A minibinder against a clostridial DUF2577 protein

We start with a helical minibinder of 79 residues, set against a DUF2577 domain-containing protein from Clostridia. Its first helix lies across the target's strands, its second rests on a hydrophobic helix near the target's N-terminus, and the loop between them follows a strand edge. Every structure and outcome here is a model's prediction, and none comes from an experiment.

The target: MKDPYVEFINLMKDRGADKNPPSIQIGQMVSANILKIGELQLTSDDFYVADYLKENYKRNLEVDGSTREYITKDGLKAGDTVAVLATEDRQTFIVLCKVDKP

The starting binder: SENFSERELRLLAGLDILSHMAMDKSLSEEQKRIKMALVRLLLSPEDFDEVVREVKKAKFRSDEDIRRFVREVGERLSQ

Here is the predicted structure of the unmutated complex.
């Protein structure tokens, strides 16, 4: 699978720049692989997930001048509230981030 | 409840994306450009400038640091 950010942003640039800005929606994670938006329930075939939300995603951090590997420990889980964008054709979604509101 | 205004949600997403981008030293320049382009699409020019300013002030060592930052700064900027 290609980088979902690249896929999604390129589609939006091709179709949304001159016509309609993308809408952003709230979703709820039913499980790591099931997303609910309103009454719509989506499985992993229907949505991409931002790279840093994936469990075990590896990154390099700079700490005190040294580079160290950081592995994501907090992937998506049941109960997470998320921000979601949809492709123009409403067939594909991307989970951008977890959201909290006190 | 999970009711966010649209502007609120866009601010939270922009803060989160740019914070993770700032923390991650393994991103290519192309990956950074794509993430930045997405945030520019999400935010008004004024909100974009503010989000960039806030992220540049911060240092992140973990996803928990980012979550705290996004919640606190997102609430402040949404007022």
């Amino acid at each position: 699978m290609k980088d979902p950010y690249v896929e999604f942003i390129n589609l939006m640039k091709d179709r949304g720049a001159d016509k309609n800005p993308p809408s952003i929606q709230i979703g709820q994670m039913v499980s790591a692989n099931i997303l609910k938006i309103g009454e719509l329930q989506l499985t992993s075939d229907d949505f991409y997930v931002a790279d840093y939300l994936k469990e075990n995603y590896k990154r390099n951090l700079e700490v005190d001048g040294s580079t160290r590997e950081y592995i994501t420990k907090d992937g998506l889980k049941a109960g997470d509230t998320v921000a979601v964008l949809a492709t123009e054709d409403r067939q594909t979604f991307i989970v951008l981030c977890k959201v909290d509101k006190p | 409840s999970e009711n966010f205004s649209e502007r609120e949600l866009r601010l939270l997403a922009g803060l989160d994306i740019l914070s993770h981008m700032a923390m991650d030293k393994s991103l290519s320049e192309e990956q950074k450009r794509i993430k930045m382009a997405l945030v520019r699409l999400l935010l008004s020019p004024e909100d974009f400038d503010e989000v960039v300013r806030e992220v540049k002030k911060a240092k992140f060592r973990s996803d928990e640091d980012i979550r705290r930052f996004v919640r606190e700064v997102g609430e402040r900027l949404s007022q």

Each variant is compared with its parent, the best design so far. We begin with N3E+K35R, which shifts predicted binding favorably and becomes the parent. Binder E3 keeps a backbone hydrogen bond to target K101 and now also leans against it. In helix 2, R35 still touches target Y5, but the salt bridge moves from target D51 to D3. Arginine's reach may suit this acidic patch, though either substitution could be responsible.

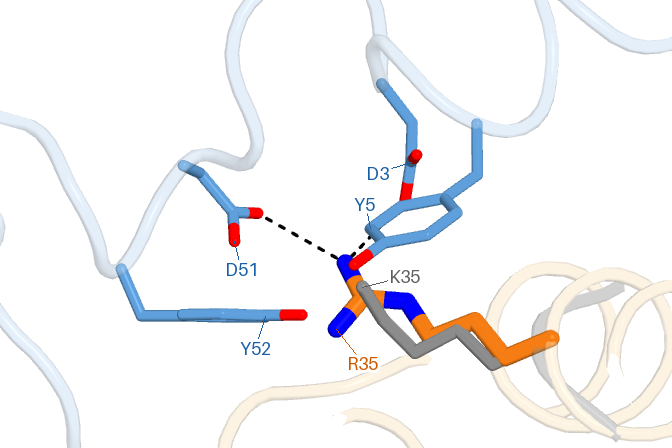
K35R with target D3, Y5, D51 and Y52, showing the old side chain in gray, the new in orange and the target in blue. These views use one predicted model apiece and draw its polar contacts as dashes; the text follows the consensus of the predictions, so the two can differ.

L42F+R61N is one to drop, with far worse predicted binding. In the parent, helix 2's L42 meets target L85, while loop residue R61 touches target V63 near the like-charged R68. The variant cannot be placed reliably on the target, so we have no new contacts to explain the loss.

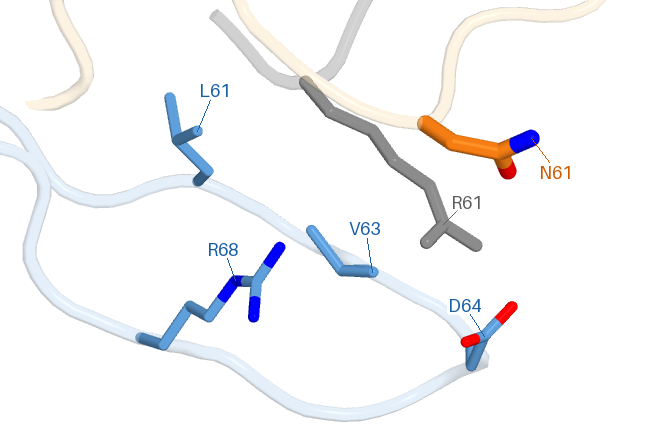
R61N, overlaid on the parent's pose, with target L61, V63, D64 and R68.

With H20Y+Q31T, the binder is expected to bind far less avidly. Position 20, in helix 1, trades contact with target Y52 for R59. In helix 2, Q31 hydrogen-bonds to target D3, which the shorter threonine hardly reaches. Either loss could matter.

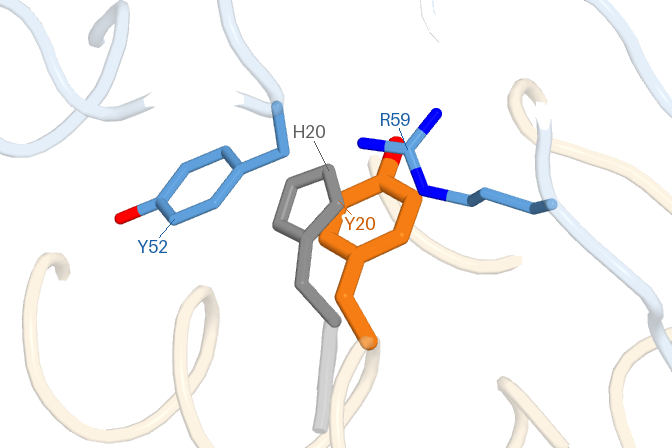
H20Y with target Y52 and R59.

In silico, the affinity of D16T+D63S is about on par with the parent's, so the parent stays. T16, in helix 1, touches target Y52 as well as C97. In helix 4, S63 gives up the aspartate's salt bridge to target R59 and its hold on Y70, while binder H20 gains a hydrogen bond to R59. These changes may offset each other.

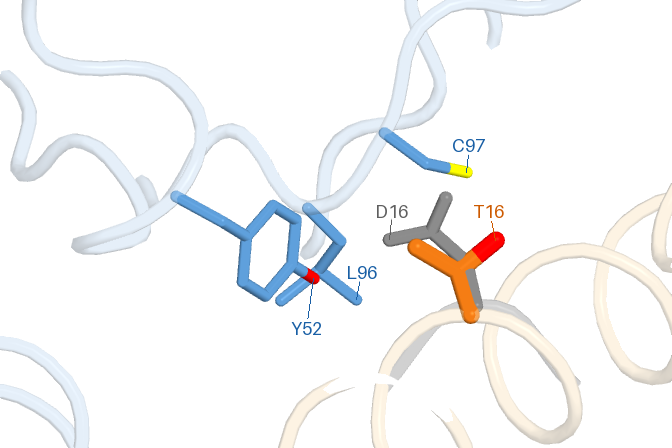
D16T with target Y52, L96 and C97.

R10I+I17F, by prediction, leaves the binder holding less tightly. Both sit in helix 1. I10 still meets target I24 but cannot make arginine's hydrogen bond to the backbone of target P22. F17 adds target Y52 to its neighbors Y5 and L96, while binder Q31 loses its bond to target D3. The added bulk may not repay the lost hydrogen bonds.

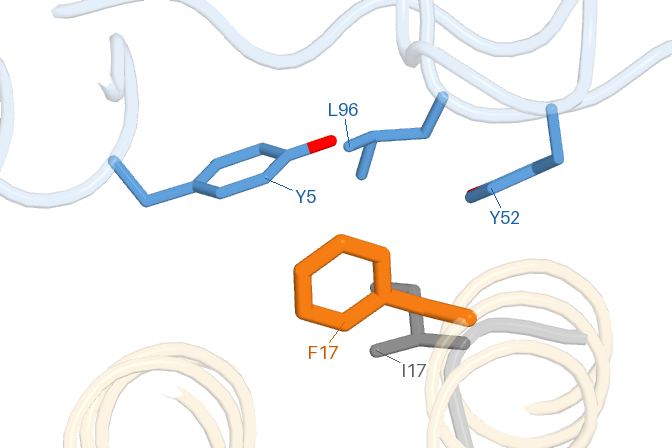
I17F with target Y5, Y52 and L96.

I34A+D63L, placed in the parent, shifts modelled binding favorably, and we carry both forward. In helix 2, A34 keeps target Y5 and V6 but lets go of I9. L63 exchanges the salt bridge to target R59 for a seat against L61 and Y70, a plausible home for leucine. Binder H20 now hydrogen-bonds to target R59, and binder M23 pairs its backbone with target E62. A better fit along this strand may explain the pair's gain.

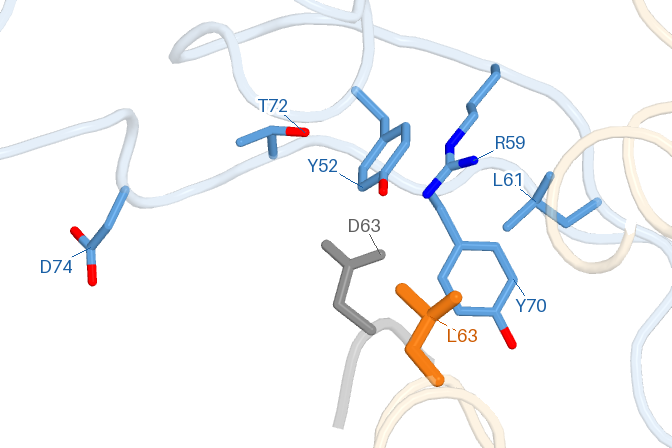
D63L with target Y52, R59, L61, Y70, T72 and D74.

R10E+D16A brings no real gain or loss in predicted binding, and is left behind. Hydrogen bonds to target P22 and Y52 give way to simple contacts, E10 with target I24 and A16 with target Y52. Apparently neither bond is essential, which cautions us against blaming the earlier R10I alone.

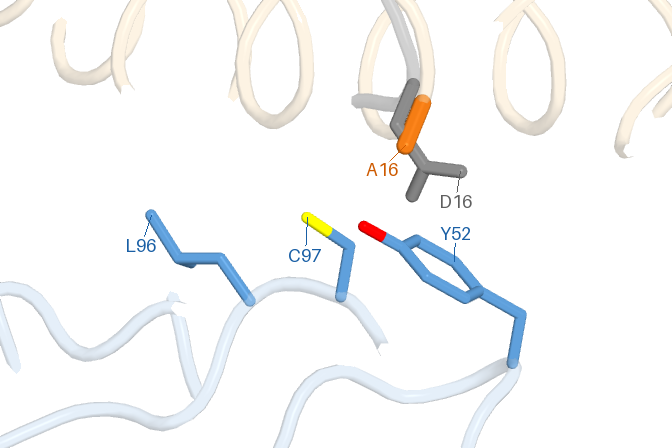
D16A with target Y52, L96 and C97.

With Q31F+L63F, we expect far less avid binding. F31 rests against target D3 and V6, but its ring cannot replace glutamine's hydrogen bond to the aspartate. F63 keeps target L61 and loses Y70, and binder H20 and S26 lose their hydrogen bonds to target R59 and N60. The rings seem to cost more in polar contacts than they return in packing.

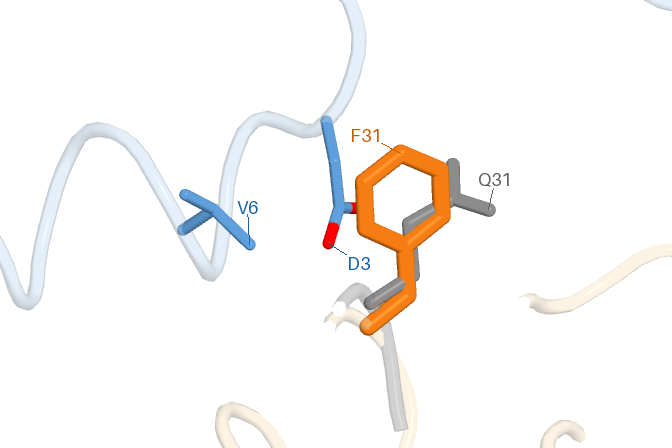
Q31F with target D3 and V6.

For A13V+F60L, computed affinity declines relative to the parent. In helix 1, V13 reaches target I24 as well as L96, but binder F4 comes away from target I26. Loop position 60 loses its backbone pairing with target D64 and makes no lasting contact. Valine may crowd the helix, or leucine may unsettle the loop.

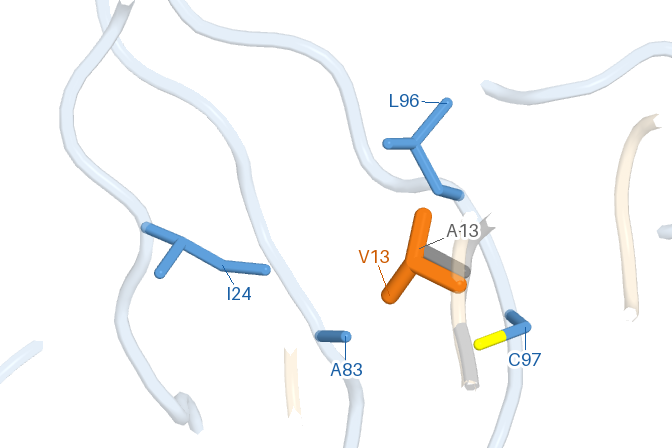
A13V with target I24, A83, L96 and C97.

H20W+R35V is predicted to leave the binder gripping far less tightly. H20 both touches target Y52 and hydrogen-bonds to R59, whereas tryptophan just lies against target R59 and L61. V35 retains target Y5 but forfeits the salt bridges that this parent's arginine makes to target D3 and D51. Both positions lose polar partners, which probably explains the damage.

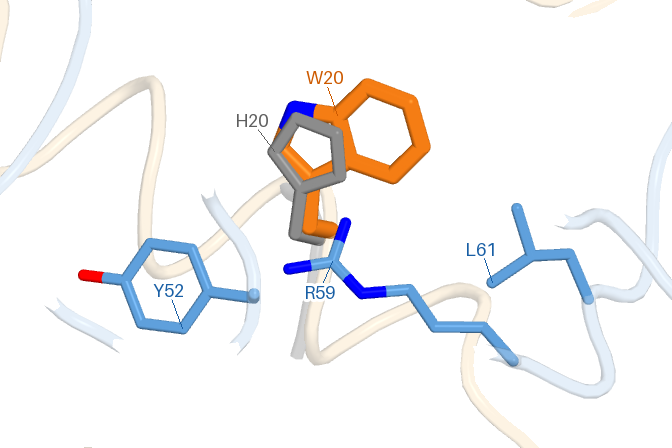
H20W with target Y52, R59 and L61.

R61K+S62N leaves modelled binding about where it was, and the parent stands. Before and after, these loop residues only graze the target, position 61 at V63 and D64, and position 62 at V63. Mild changes at the rim presumably have little to disturb.

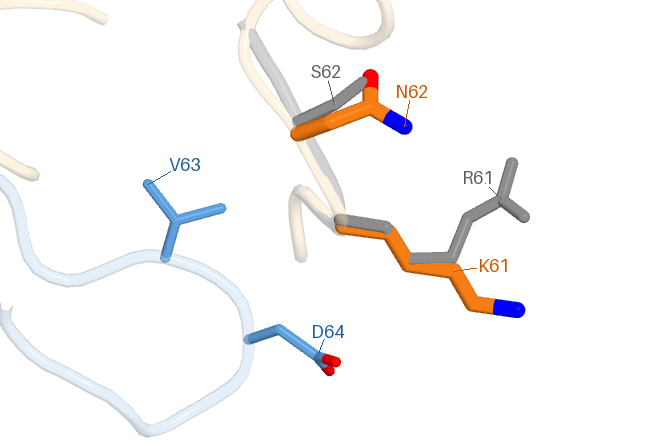
R61K+S62N with target V63 and D64.

E3I+L9N is a variant to discard, since its computed binding is far worse. In helix 1, L9 covers target I24, Q25 and I26, while asparagine touches only I24. Position 3 loses its contact with target P102, and neighboring binder F4 slips off target I26 and D100. A polar amide on a hydrophobic patch is the natural suspect, though it is not tested alone.

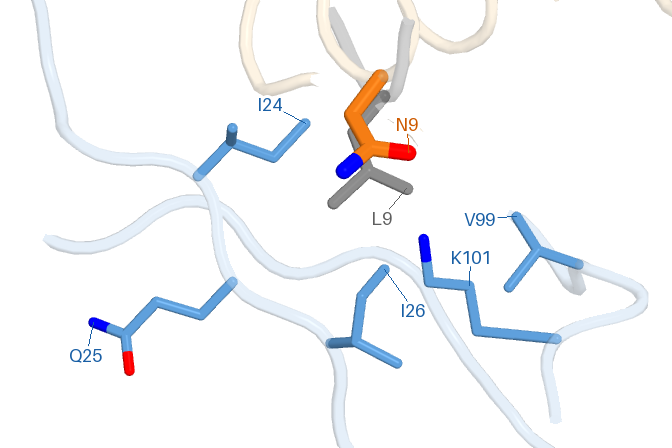
L9N with target I24, Q25, I26, V99 and K101.

With E2V+H20Y, the prediction is much less avid binding. V2, in the opening loop, merely brushes target K101, where glutamate had no steady partner. Y20 lies on target R59 and L61, without histidine's hydrogen bond or its contact with target Y52. Tyrosine has now fared badly with two different companions, which points toward position 20.

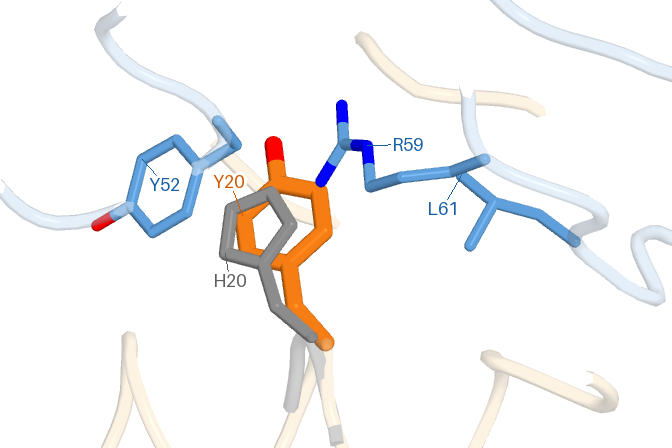
H20Y with target Y52, R59 and L61.

In silico, D24E+R71N roughly matches the parent's affinity and is not kept. Loop residue E24 touches target R59 and L61 as aspartate did, although its charge comes close to target D51. Position 71, in helix 4, only skims target D100 either way. The extra methylene at position 24 seems tolerable.

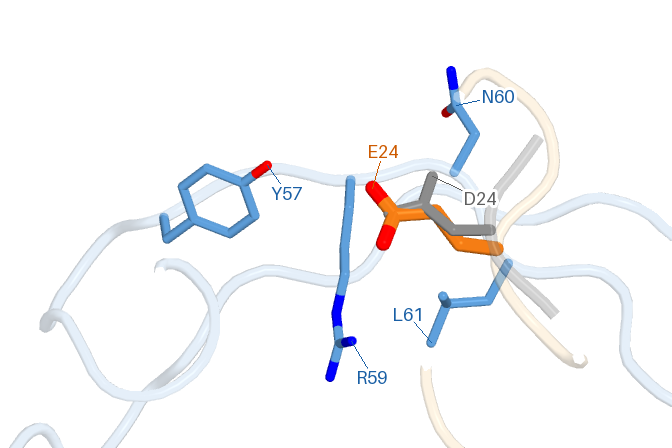
D24E with target Y57, R59, N60 and L61.

A13P+R35Y, as modelled, leaves the binder far more loosely bound. P13 touches target C97 in addition to L96, but proline may distort the helix here, and binder L9 and I17 each lose a contact. Y35 lies against target Y5 and Y52, with no salt bridge to D3 or D51. As with valine, packing seems a poor substitute for charge.

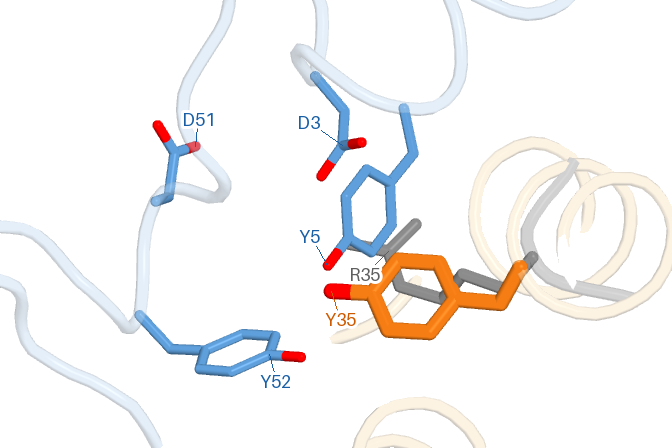
R35Y with target D3, Y5, D51 and Y52.

H20T+D24E shifts predicted binding sharply for the worse. No trustworthy pose emerges, so we cannot say what replaces the parent's contacts with target Y52, R59 and L61. Since D24E was tolerated alongside R71N, losing the histidine is the likelier cause.

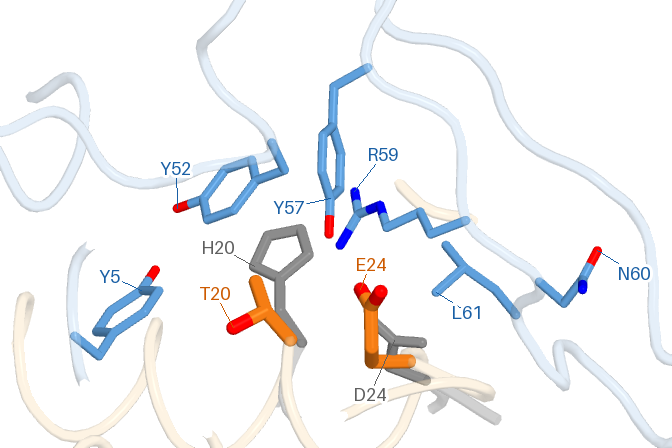
H20T+D24E, overlaid on the parent's pose, with target Y5, Y52, Y57, R59, N60 and L61.

D16P+L38V is a keeper, predicted to bind better. P16 rests against target Y52, where aspartate hydrogen-bonded to it and touched C97, and binder I17 now meets Y52 too. In helix 2, V38 keeps target Y5 and I9 but releases F8 and L85. Nonpolar packing around Y52 may help, but the contacts do not fully explain why a helix proline and a smaller hydrophobe succeed together.

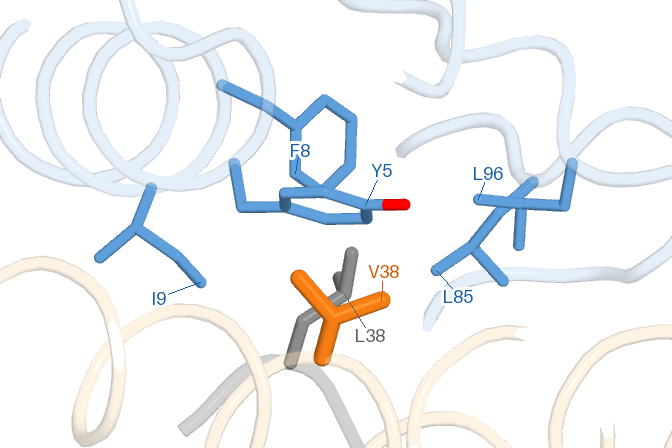
L38V with target Y5, F8, I9, L85 and L96.

That gives us the best design overall, N3E+D16P+I34A+K35R+L38V+D63L. It is predicted to bind far better than the start, with a confidently modelled interface.

Its sequence: SEEFSERELRLLAGLPILSHMAMDKSLSEEQKRARMAVVRLLLSPEDFDEVVREVKKAKFRSLEDIRRFVREVGERLSQ

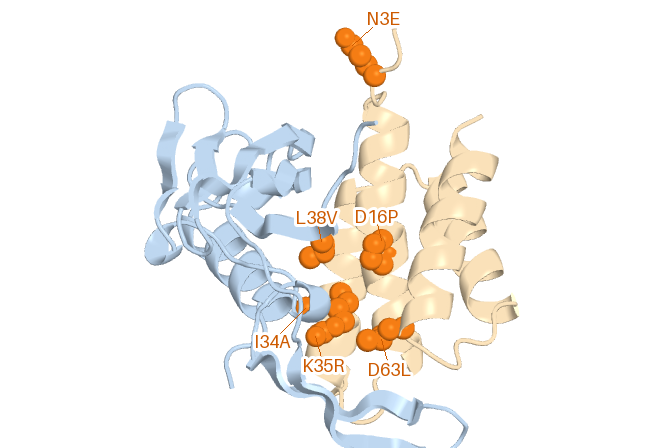
The final complex, with the target pale blue, the binder pale orange and the side chains that differ from the start as orange spheres.

So what does this target want? Because substitutions came in pairs, our reading of each position is an inference. Most consistently, the predictions favor histidine at binder position 20, touching target Y52 and hydrogen-bonding to R59. They also favor a positive side chain at 35, where arginine spans target D3 and D51, and a hydrogen-bonding glutamine at 31 for target D3. In the best design, the backbones of binder M23 and K25 pair with the target strand at E62 and N60.

Around these polar anchors, the predictions favor modest hydrophobic side chains: binder L9 on target I24 and I26, binder A13, I17 and L42 around target L96, binder A34 and V38 on the target's N-terminal helix, and binder L63 on target L61 and Y70. Position 16 needs no charge, and rim positions 61, 62 and 71 accept the polar replacements tried. The predictions argue against replacing the histidine, neutralizing position 35, making position 9 polar, or adding aromatic bulk at the interface, since every variant that introduces a large ring fares worse.